# Editing a nanobody against a RelE/ParE family toxin

The binder, a nanobody, covered a mostly helical face of a type II toxin-antitoxin RelE/ParE family toxin from Myxococcota. That face combined hydrophobic side chains with charged and polar ones, and was bordered by strand and loop residues.

Target sequence: MKRTLRVLPDAEAELQSAAMWYEEKRRGLGIEFVAVVDRAFQSVLENPEACPVWRPDRPYRKRLLKRFPYVVFFSVDAATVEIVAVAHAKRRPGYWLDRRR

Starting nanobody: QVQLQESGGGLVQPGGSLRLSCIASGRTSSLNFIGWFRQVPGKERTFVSGISLNTDLTYYVNSVKGRFTISRDRAKNTVYLQMNSLKPEDTAVYYCAAVDLDEEAIYWGQGTQVTVSS

Co-folded model of the target and the binder:
Amino acid sequence: MKRTLRVLPDAEAELQSAAMWYEEKRRGLGIEFVAVVDRAFQSVLENPEACPVWRPDRPYRKRLLKRFPYVVFFSVDAATVEIVAVAHAKRRPGYWLDRRR
Amino acid sequence: QVQLQESGGGLVQPGGSLRLSCIASGRTSSLNFIGWFRQVPGKERTFVSGISLNTDLTYYVNSVKGRFTISRDRAKNTVYLQMNSLKPEDTAVYYCAAVDLDEEAIYWGQGTQVTVSS
Repeated sequence: MKRTLRVLPDAEAELQSAAMWYEEKRRGLGIEFVAVVDRAFQSVLENPEACPVWRPDRPYRKRLLKRFPYVVFFSVDAATVEIVAVAHAKRRPGYWLDRRR
Repeated sequence: QVQLQESGGGLVQPGGSLRLSCIASGRTSSLNFIGWFRQVPGKERTFVSGISLNTDLTYYVNSVKGRFTISRDRAKNTVYLQMNSLKPEDTAVYYCAAVDLDEEAIYWGQGTQVTVSS
């Protein structure tokens, strides 16, 4: 448990946009969404290699959220878990691959 | 059961600062997230800022980024919202909310008034 968590700015923006959308649907649903995502981040930090590889030719793994149709995509090395997307399940696969910075 | 108590609201001029506090008491060890909402009369409550109690990640709506800072004191079970560079559009009742995912519960405080006017 020595890795740091890094959330890319575009992934953070996705998280905030989704949270605001849910909050508009029902008061409190947005903060439930954020809390579920945070629990997923903690789970990924604890055991990133338990999460399935997204594609064999790409260095990314995924974590599905249960209550919401979203997927957390991340990469991991010895020092860092990097969250590259908080993606709605219906979005085009790999749309986030251009997030090189 | 969890109780939340807000404090720190008041009247301030544009450009001024206020610091809100949210003290959590009761069965707080299972809480996952604490955040702030605000409500203008006649409109729905909207999210302002929040903090994960597990990872300390912080969250901000775009209109407050750079002006508001959320933090916590773990020993006191207290979450703070430092509000700088306040604008008239920040005028609202501010509510603290806490999430317990395992109990599927959201707890709300009673609110504290923030008024920004010349």

Structures and binding effects alike were predictions from computer-built complexes, not measurements. Numbering runs sequentially along each chain, without an antibody scheme.

Initially, binder Phe33, Phe37, Phe47, Tyr59 and Val99 lay over a hydrophobic patch that included target Met20, Ile31 and Val34. The binder's CDR2 loop hydrogen-bonded to target Asp38 and Gln42, and its CDR3 formed a salt bridge with target Arg39. Each mutant was compared with the parent sequence, meaning the best design so far, and every edit was in the binder.

1. With p.Ser52Val in CDR2 and p.Asp102Glu in CDR3, predicted affinity was about unchanged. Valine, lacking a hydroxyl, only packed against target Asp38, while binder Asn54 took over the hydrogen bonding. Glu102 lost the salt bridge to target Arg39, suggesting that this pairing was dispensable here. Neither edit was kept.

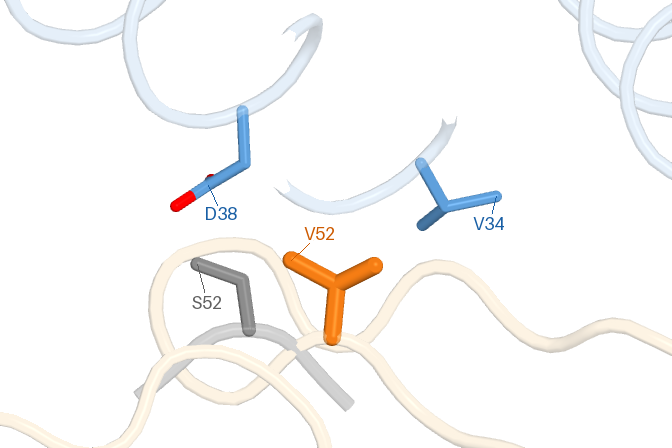
The p.Ser52Val edit beside target Val34 and Asp38, with the old side chain gray, the new one orange and target residues blue. Only one of the repeated predictions is pictured each time, with dashes for its possible hydrogen bonds; the discussion ignores those that don't recur across predictions.

2. The CDR3 edits p.Val99Gln and p.Ile106Leu were predicted to boost binding greatly. Both positions actually lost contacts: Gln99 kept only target Ile31, which Leu106 merely grazed. However, the binder shifted, bringing its Tyr59 onto target Ala19 and Met20 and its Leu57 onto target Glu12. The new seating may have mattered more than either side chain. This mutant became the parent sequence.

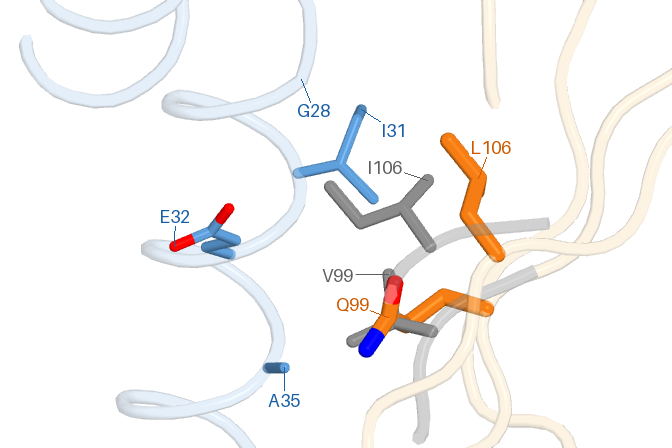
The p.Val99Gln and p.Ile106Leu edits with target Gly28, Ile31, Glu32 and Ala35.

3. Combining p.Phe33Arg in CDR1 with p.Asp102Trp made predicted binding much weaker. The binder docked differently, with Arg33 forming a salt bridge to target Asp38 and Trp102 occupying target Ile31 and Val34, where Phe33 had been. A long, charged side chain plausibly suited that hydrophobic site poorly, though tryptophan could share the blame. Both edits were discarded.

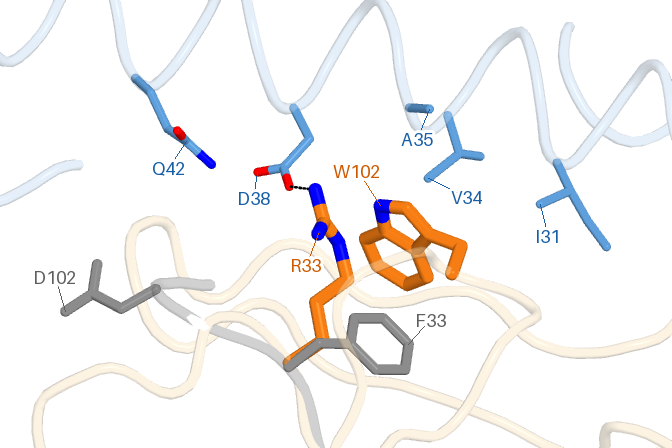
The p.Phe33Arg and p.Asp102Trp edits near target Ile31, Val34, Ala35 and Asp38, with the old binder laid onto the new pose.

4. Predicted affinity was higher with p.Asn32Asp in CDR1 and p.Ser52Ala. Both old residues had hydrogen-bonded to target Asp38. Now Asp32 formed a salt bridge with target Arg39 and touched target Ala35, while Ala52 packed against target Asp38, whose hydrogen bonding passed to binder Asn54. Charge pairing and a compact neighbor for the helix probably helped, although their shares could not be separated. Both edits entered the parent sequence.

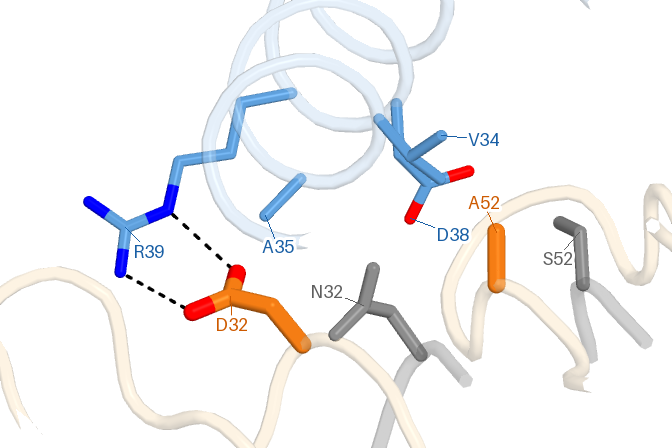
The p.Asn32Asp and p.Ser52Ala edits with target Val34, Ala35, Asp38 and Arg39.

5. The mutant carrying p.Thr55Ser in CDR2 and p.Leu101Met in CDR3 was expected to bind about as well as the parent sequence. Serine kept threonine's hydrogen bonds to target Asp38 but, without the methyl group, lost packing against target Leu5 and Phe41. Methionine preserved leucine's contacts with target Ala35, Val36 and Arg39, losing Glu32. These conservative edits were not kept.

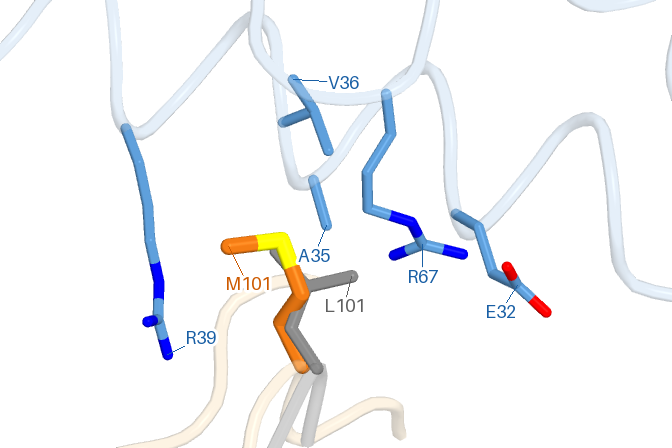
The p.Leu101Met edit with target Glu32, Ala35, Val36, Arg39 and Arg67.

6. Together, p.Asp32Glu and the CDR2 edit p.Asn54Glu were predicted to diminish binding sharply. Binder Glu32 still paired with target Arg39, but its longer side chain brought negative charge close to target Asp38. Binder Glu54 kept the backbone hydrogen bond to that aspartate while losing asparagine's other one. Crowding acids around an acid was a likely cause, and both edits were dropped.

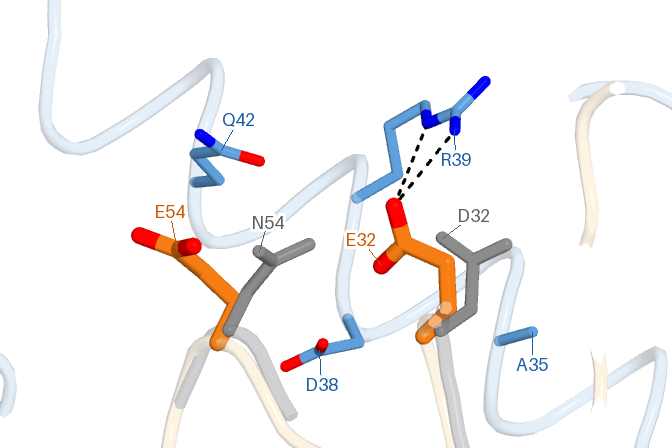
The p.Asp32Glu and p.Asn54Glu edits with target Ala35, Asp38, Arg39 and Gln42.

7. Predicted binding held steady with p.Phe33Ser and the CDR2 edits p.Asn54Arg and p.Tyr59Phe. Ser33 exchanged hydrophobic packing on target Ile31 and Val34 for a hydrogen bond to the Ile31 backbone. Arg54 gained a salt bridge with target Asp38 but approached the positive target Arg39, so attraction and repulsion may have cancelled. Phe59 retained tyrosine's packing and added target Ala19. The parent sequence stayed.

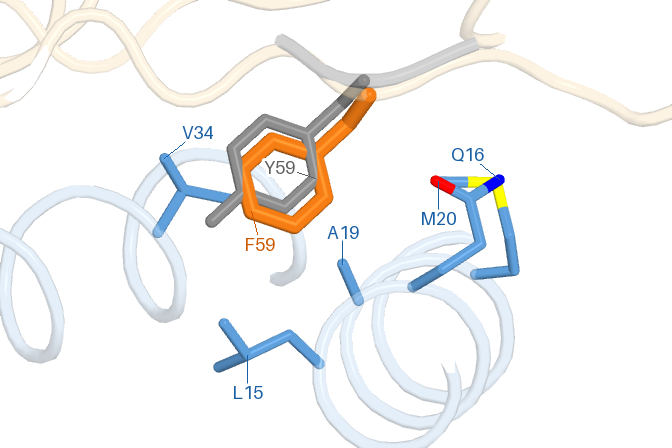
The p.Tyr59Phe edit with target Leu15, Gln16, Ala19, Met20 and Val34.

8. A mutant with p.Leu53Tyr in CDR2, p.Tyr59Trp and p.Leu106Trp was expected to be a weaker binder. Position 53 remained marginal, Trp106 packed against target Gly28 and Ile31, and Trp59 spread widely, hydrogen-bonding to target Gln16 and reaching Met20 and Glu23. Meanwhile, framework Phe47 of the binder lost target Met20. The bulky rings may have displaced existing packing, and none was kept.

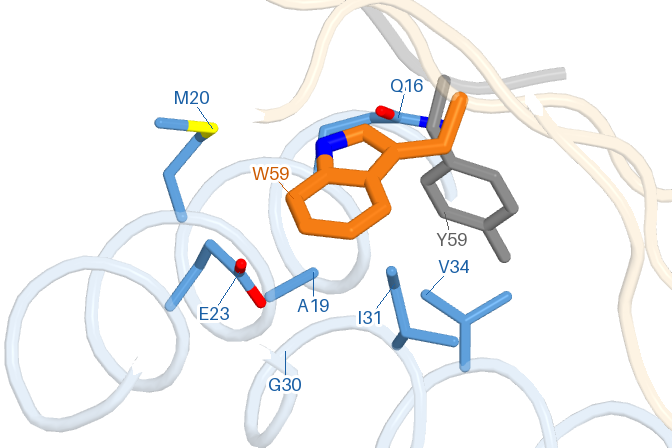
The p.Tyr59Trp edit with target Gln16, Ala19, Met20, Glu23, Ile31 and Val34.

9. For p.Ala52Gly with p.Asn54Leu, predicted affinity was lower. Glycine all but lost alanine's contact with target Asp38. Leucine packed against target Asp38, Arg39 and Gln42 and retained the backbone hydrogen bond, but could not donate one from its side chain. Removing the methyl at position 52 may have left a gap or loosened the loop, though neither edit was isolated. Both were discarded.

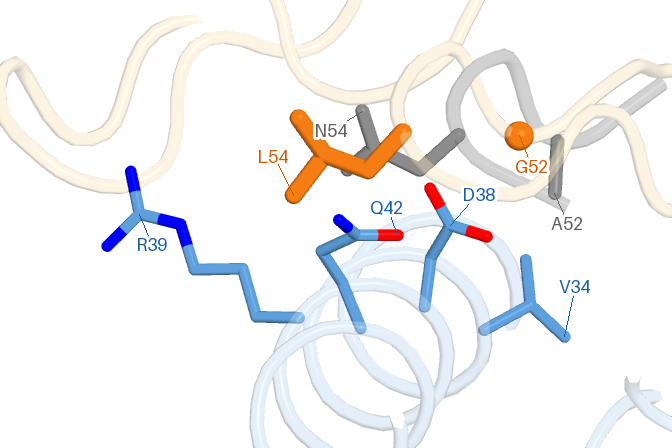
The p.Asn54Leu and p.Ala52Gly edits with target Val34, Asp38, Arg39 and Gln42.

10. Pairing p.Thr55Tyr with p.Leu106Thr gave much weaker predicted binding. Tyr55 lay against target Leu5, Gln42 and Leu45 but lost both of threonine's hydrogen bonds to target Asp38, along with its packing on Phe41. Thr106 gave up leucine's light touch on target Gly28 and Ile31. Loosening both loops at once could explain the drop, and the parent sequence stood.

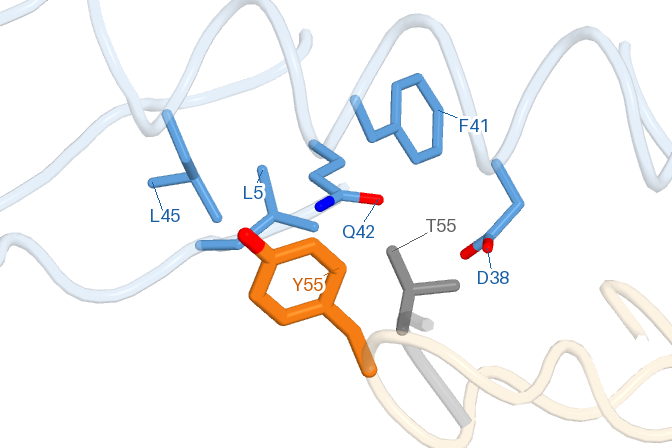
The p.Thr55Tyr edit with target Leu5, Asp38, Phe41, Gln42 and Leu45.

11. The edits p.Leu101Tyr and p.Asp102Trp were predicted to diminish binding. Leucine had fitted along target Glu32, Ala35, Val36 and Arg39, whereas tyrosine touched only Arg39. Trp102 gave up the salt bridge to that arginine, which the parent sequence had regained, and found no stable partner. Large rings seemed to fit this stretch of helix poorly, and neither was retained.

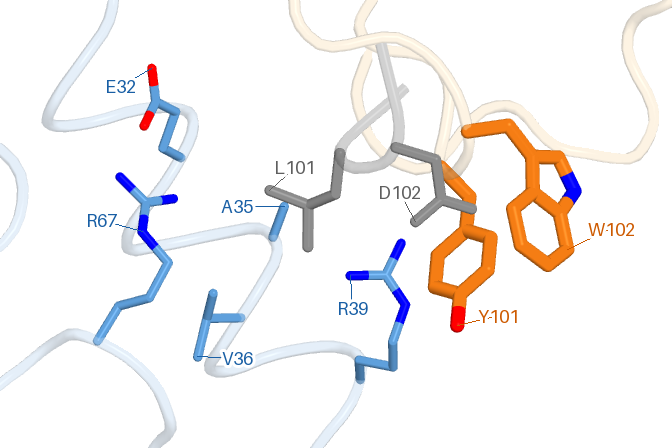
The p.Leu101Tyr and p.Asp102Trp edits with target Glu32, Ala35, Val36, Arg39 and Arg67.

12. Predicted binding was weaker with p.Tyr59Glu, p.Asp102Asn and p.Leu106Arg. Glu59 lost target Leu15 and placed a charge beside hydrophobic target Val34. Asn102 reduced the salt bridge with target Arg39 to a hydrogen bond. Arg106 gained a salt bridge to target Glu32 and a hydrogen bond to the Gly28 backbone, apparently too little compensation. All three were dropped.

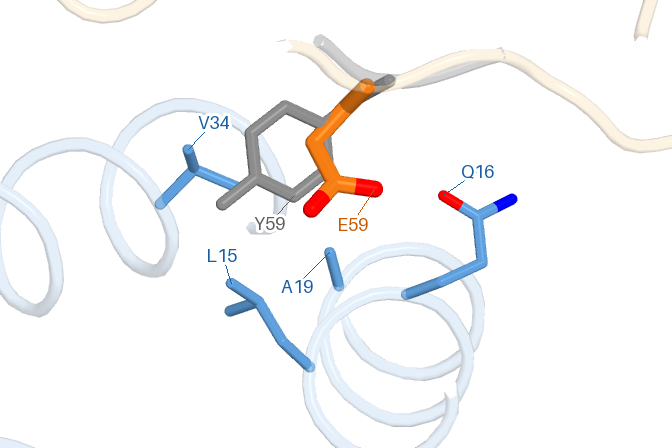
The p.Tyr59Glu edit with target Leu15, Gln16, Ala19 and Val34.

13. When p.Thr55Tyr came with p.Tyr59Ile, predicted affinity hardly moved. This time Tyr55 kept the backbone hydrogen bond to target Asp38 and the packing on Phe41, while Ile59 covered target Gln16, Ala19, Met20 and Val34. Tyrosine alone therefore seemed insufficient to explain mutant 10, where Thr106 or the lost anchoring may have mattered. The parent sequence was unchanged.

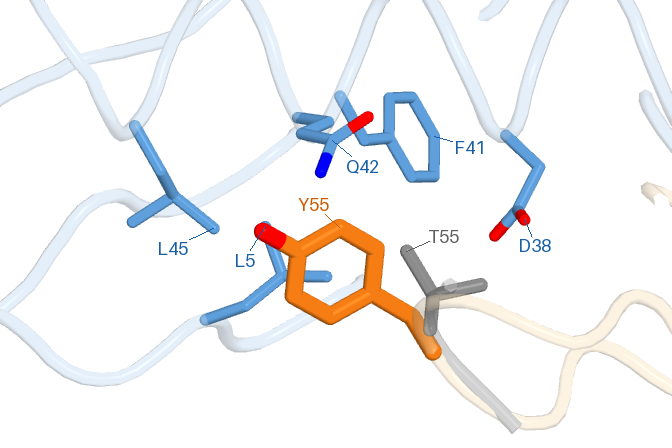
The p.Thr55Tyr edit with target Leu5, Asp38, Phe41, Gln42 and Leu45.

14. With p.Phe33Tyr, the CDR2 edit p.Leu57Phe and p.Leu101Phe, the nanobody was expected to be a far weaker binder. No reliable docking arrangement emerged, so contacts could not explain the result. All three edits enlarged side chains that had been packed against the target, including Leu57 against target Val7 and Phe41, making crowding one possibility. None was kept.

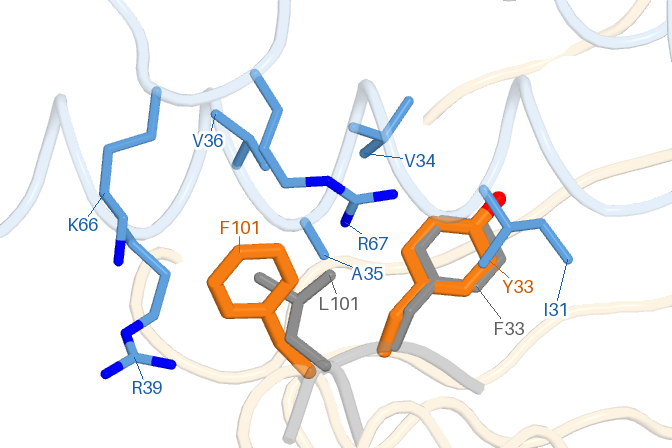
The p.Leu101Phe and p.Phe33Tyr edits with target Ile31, Val34, Ala35, Val36, Arg39 and Arg67.

15. Predicted binding was similar after p.Phe33Val and p.Leu53Trp. Valine kept phenylalanine's contacts with target Ile31 and Val34 and added Ala35, suggesting that this site did not require a ring. Trp53, like leucine, only brushed target Asp38. The edits were not carried forward.

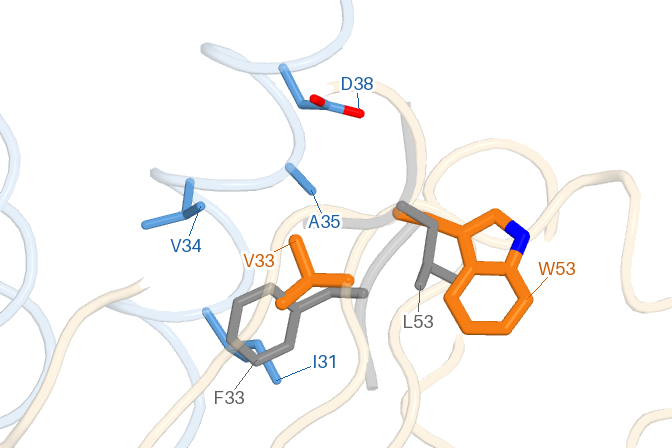
The p.Phe33Val and p.Leu53Trp edits with target Ile31, Val34, Ala35 and Asp38.

16. The combination of p.Asn54Phe, p.Leu57Ile and p.Gln99Val gave stronger predicted binding. Phe54 surrendered one hydrogen bond to target Asp38 but kept the backbone one, and its ring lay across target Gln42 and Leu45. Ile57 made only light contacts. The restored Val99 again touched target Ala35 as well as Ile31. Extra hydrophobic coverage was a plausible source of the gain, and this mutant became the parent sequence.

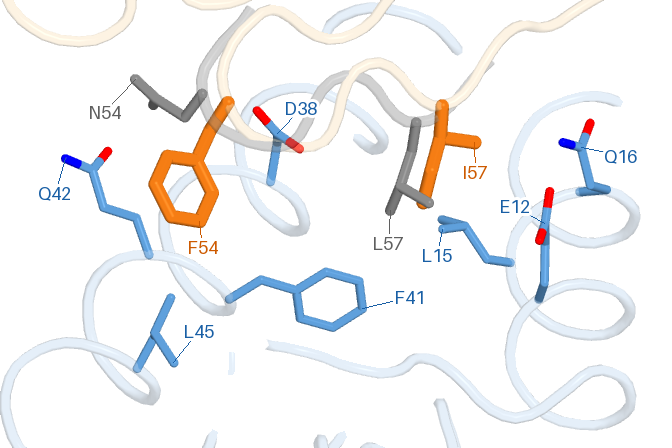
The p.Asn54Phe and p.Leu57Ile edits with target Glu12, Leu15, Gln16, Asp38, Phe41, Gln42 and Leu45.

17. The edits p.Asp32Pro and p.Tyr59Phe left predicted affinity much the same. Proline stayed against target Ala35 but lost the salt bridge to target Arg39, perhaps offset by a new backbone hydrogen bond from binder Ser30 to that arginine. Phe59 reproduced tyrosine's packing, so the hydroxyl appeared unnecessary. Neither edit was adopted.

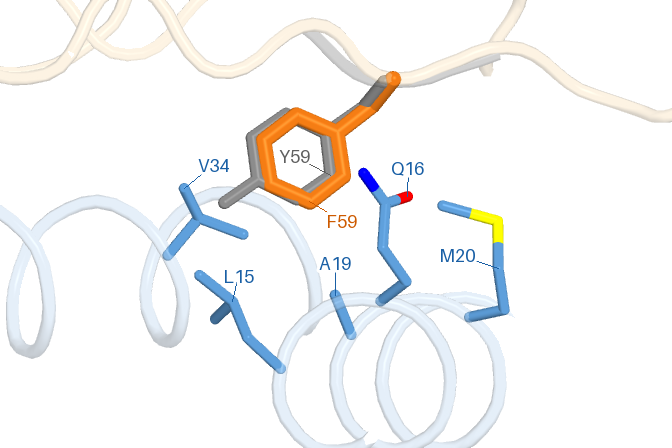
The p.Tyr59Phe edit with target Leu15, Gln16, Ala19, Met20 and Val34.

18. Three CDR2 edits, p.Ile57Leu, p.Thr58Pro and p.Tyr59Asn, were predicted to have little effect on binding. Leu57 packed against target Glu12, and Pro58 preserved threonine's backbone hydrogen bond to target Gln16. Asn59 kept only target Val34 from tyrosine's broad footprint, and the contacts did not explain why that cost so little. The parent sequence remained.

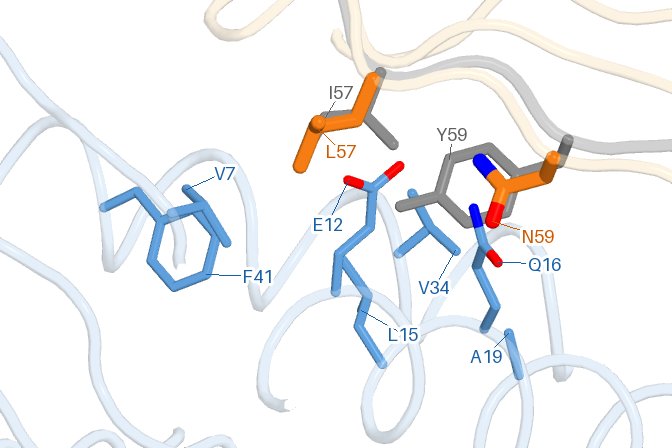
The p.Tyr59Asn and p.Ile57Leu edits with target Val7, Glu12, Leu15, Gln16, Ala19, Val34 and Phe41.

Mutant 16 was the best design overall, with a confidently modelled interface and much stronger predicted binding than the starting nanobody. It carried p.Asn32Asp, p.Ser52Ala, p.Asn54Phe, p.Leu57Ile and p.Ile106Leu, with position 99 back to valine.

Final nanobody: QVQLQESGGGLVQPGGSLRLSCIASGRTSSLDFIGWFRQVPGKERTFVSGIALFTDITYYVNSVKGRFTISRDRAKNTVYLQMNSLKPEDTAVYYCAAVDLDEEALYWGQGTQVTVSS

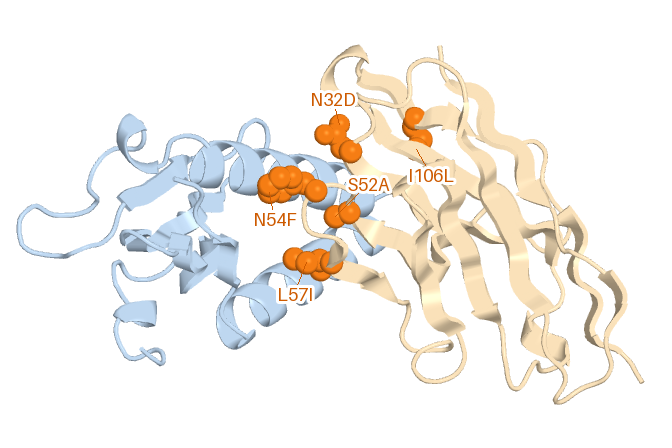
The final complex, with the target pale blue, the binder pale orange and side chains that differ from the start as orange spheres.

For this target, the predictions favored hydrophobic cover over its Met20, Ile31, Val34 and Ala35, supplied by binder Phe33, Phe37, Phe47, Tyr59 and Val99. Positions 33 and 59 tolerated smaller uncharged residues. Around target Asp38, they favored a compact Ala52, hydrogen bonds from Thr55 and the CDR2 backbone, and Phe54 reaching toward target Leu45. Around target Arg39, they favored leucine or methionine at binder position 101 and short acids at 32 and 102, though either salt bridge could be lost without a clear net cost.

The predictions disfavored mutants with glutamates crowding target Asp38, charge at binder positions 33 or 59, glycine at 52, aromatic rings at 101 or 102, or replacements for Leu106. Since edits always came in groups, these preferences applied most securely to the combinations tried.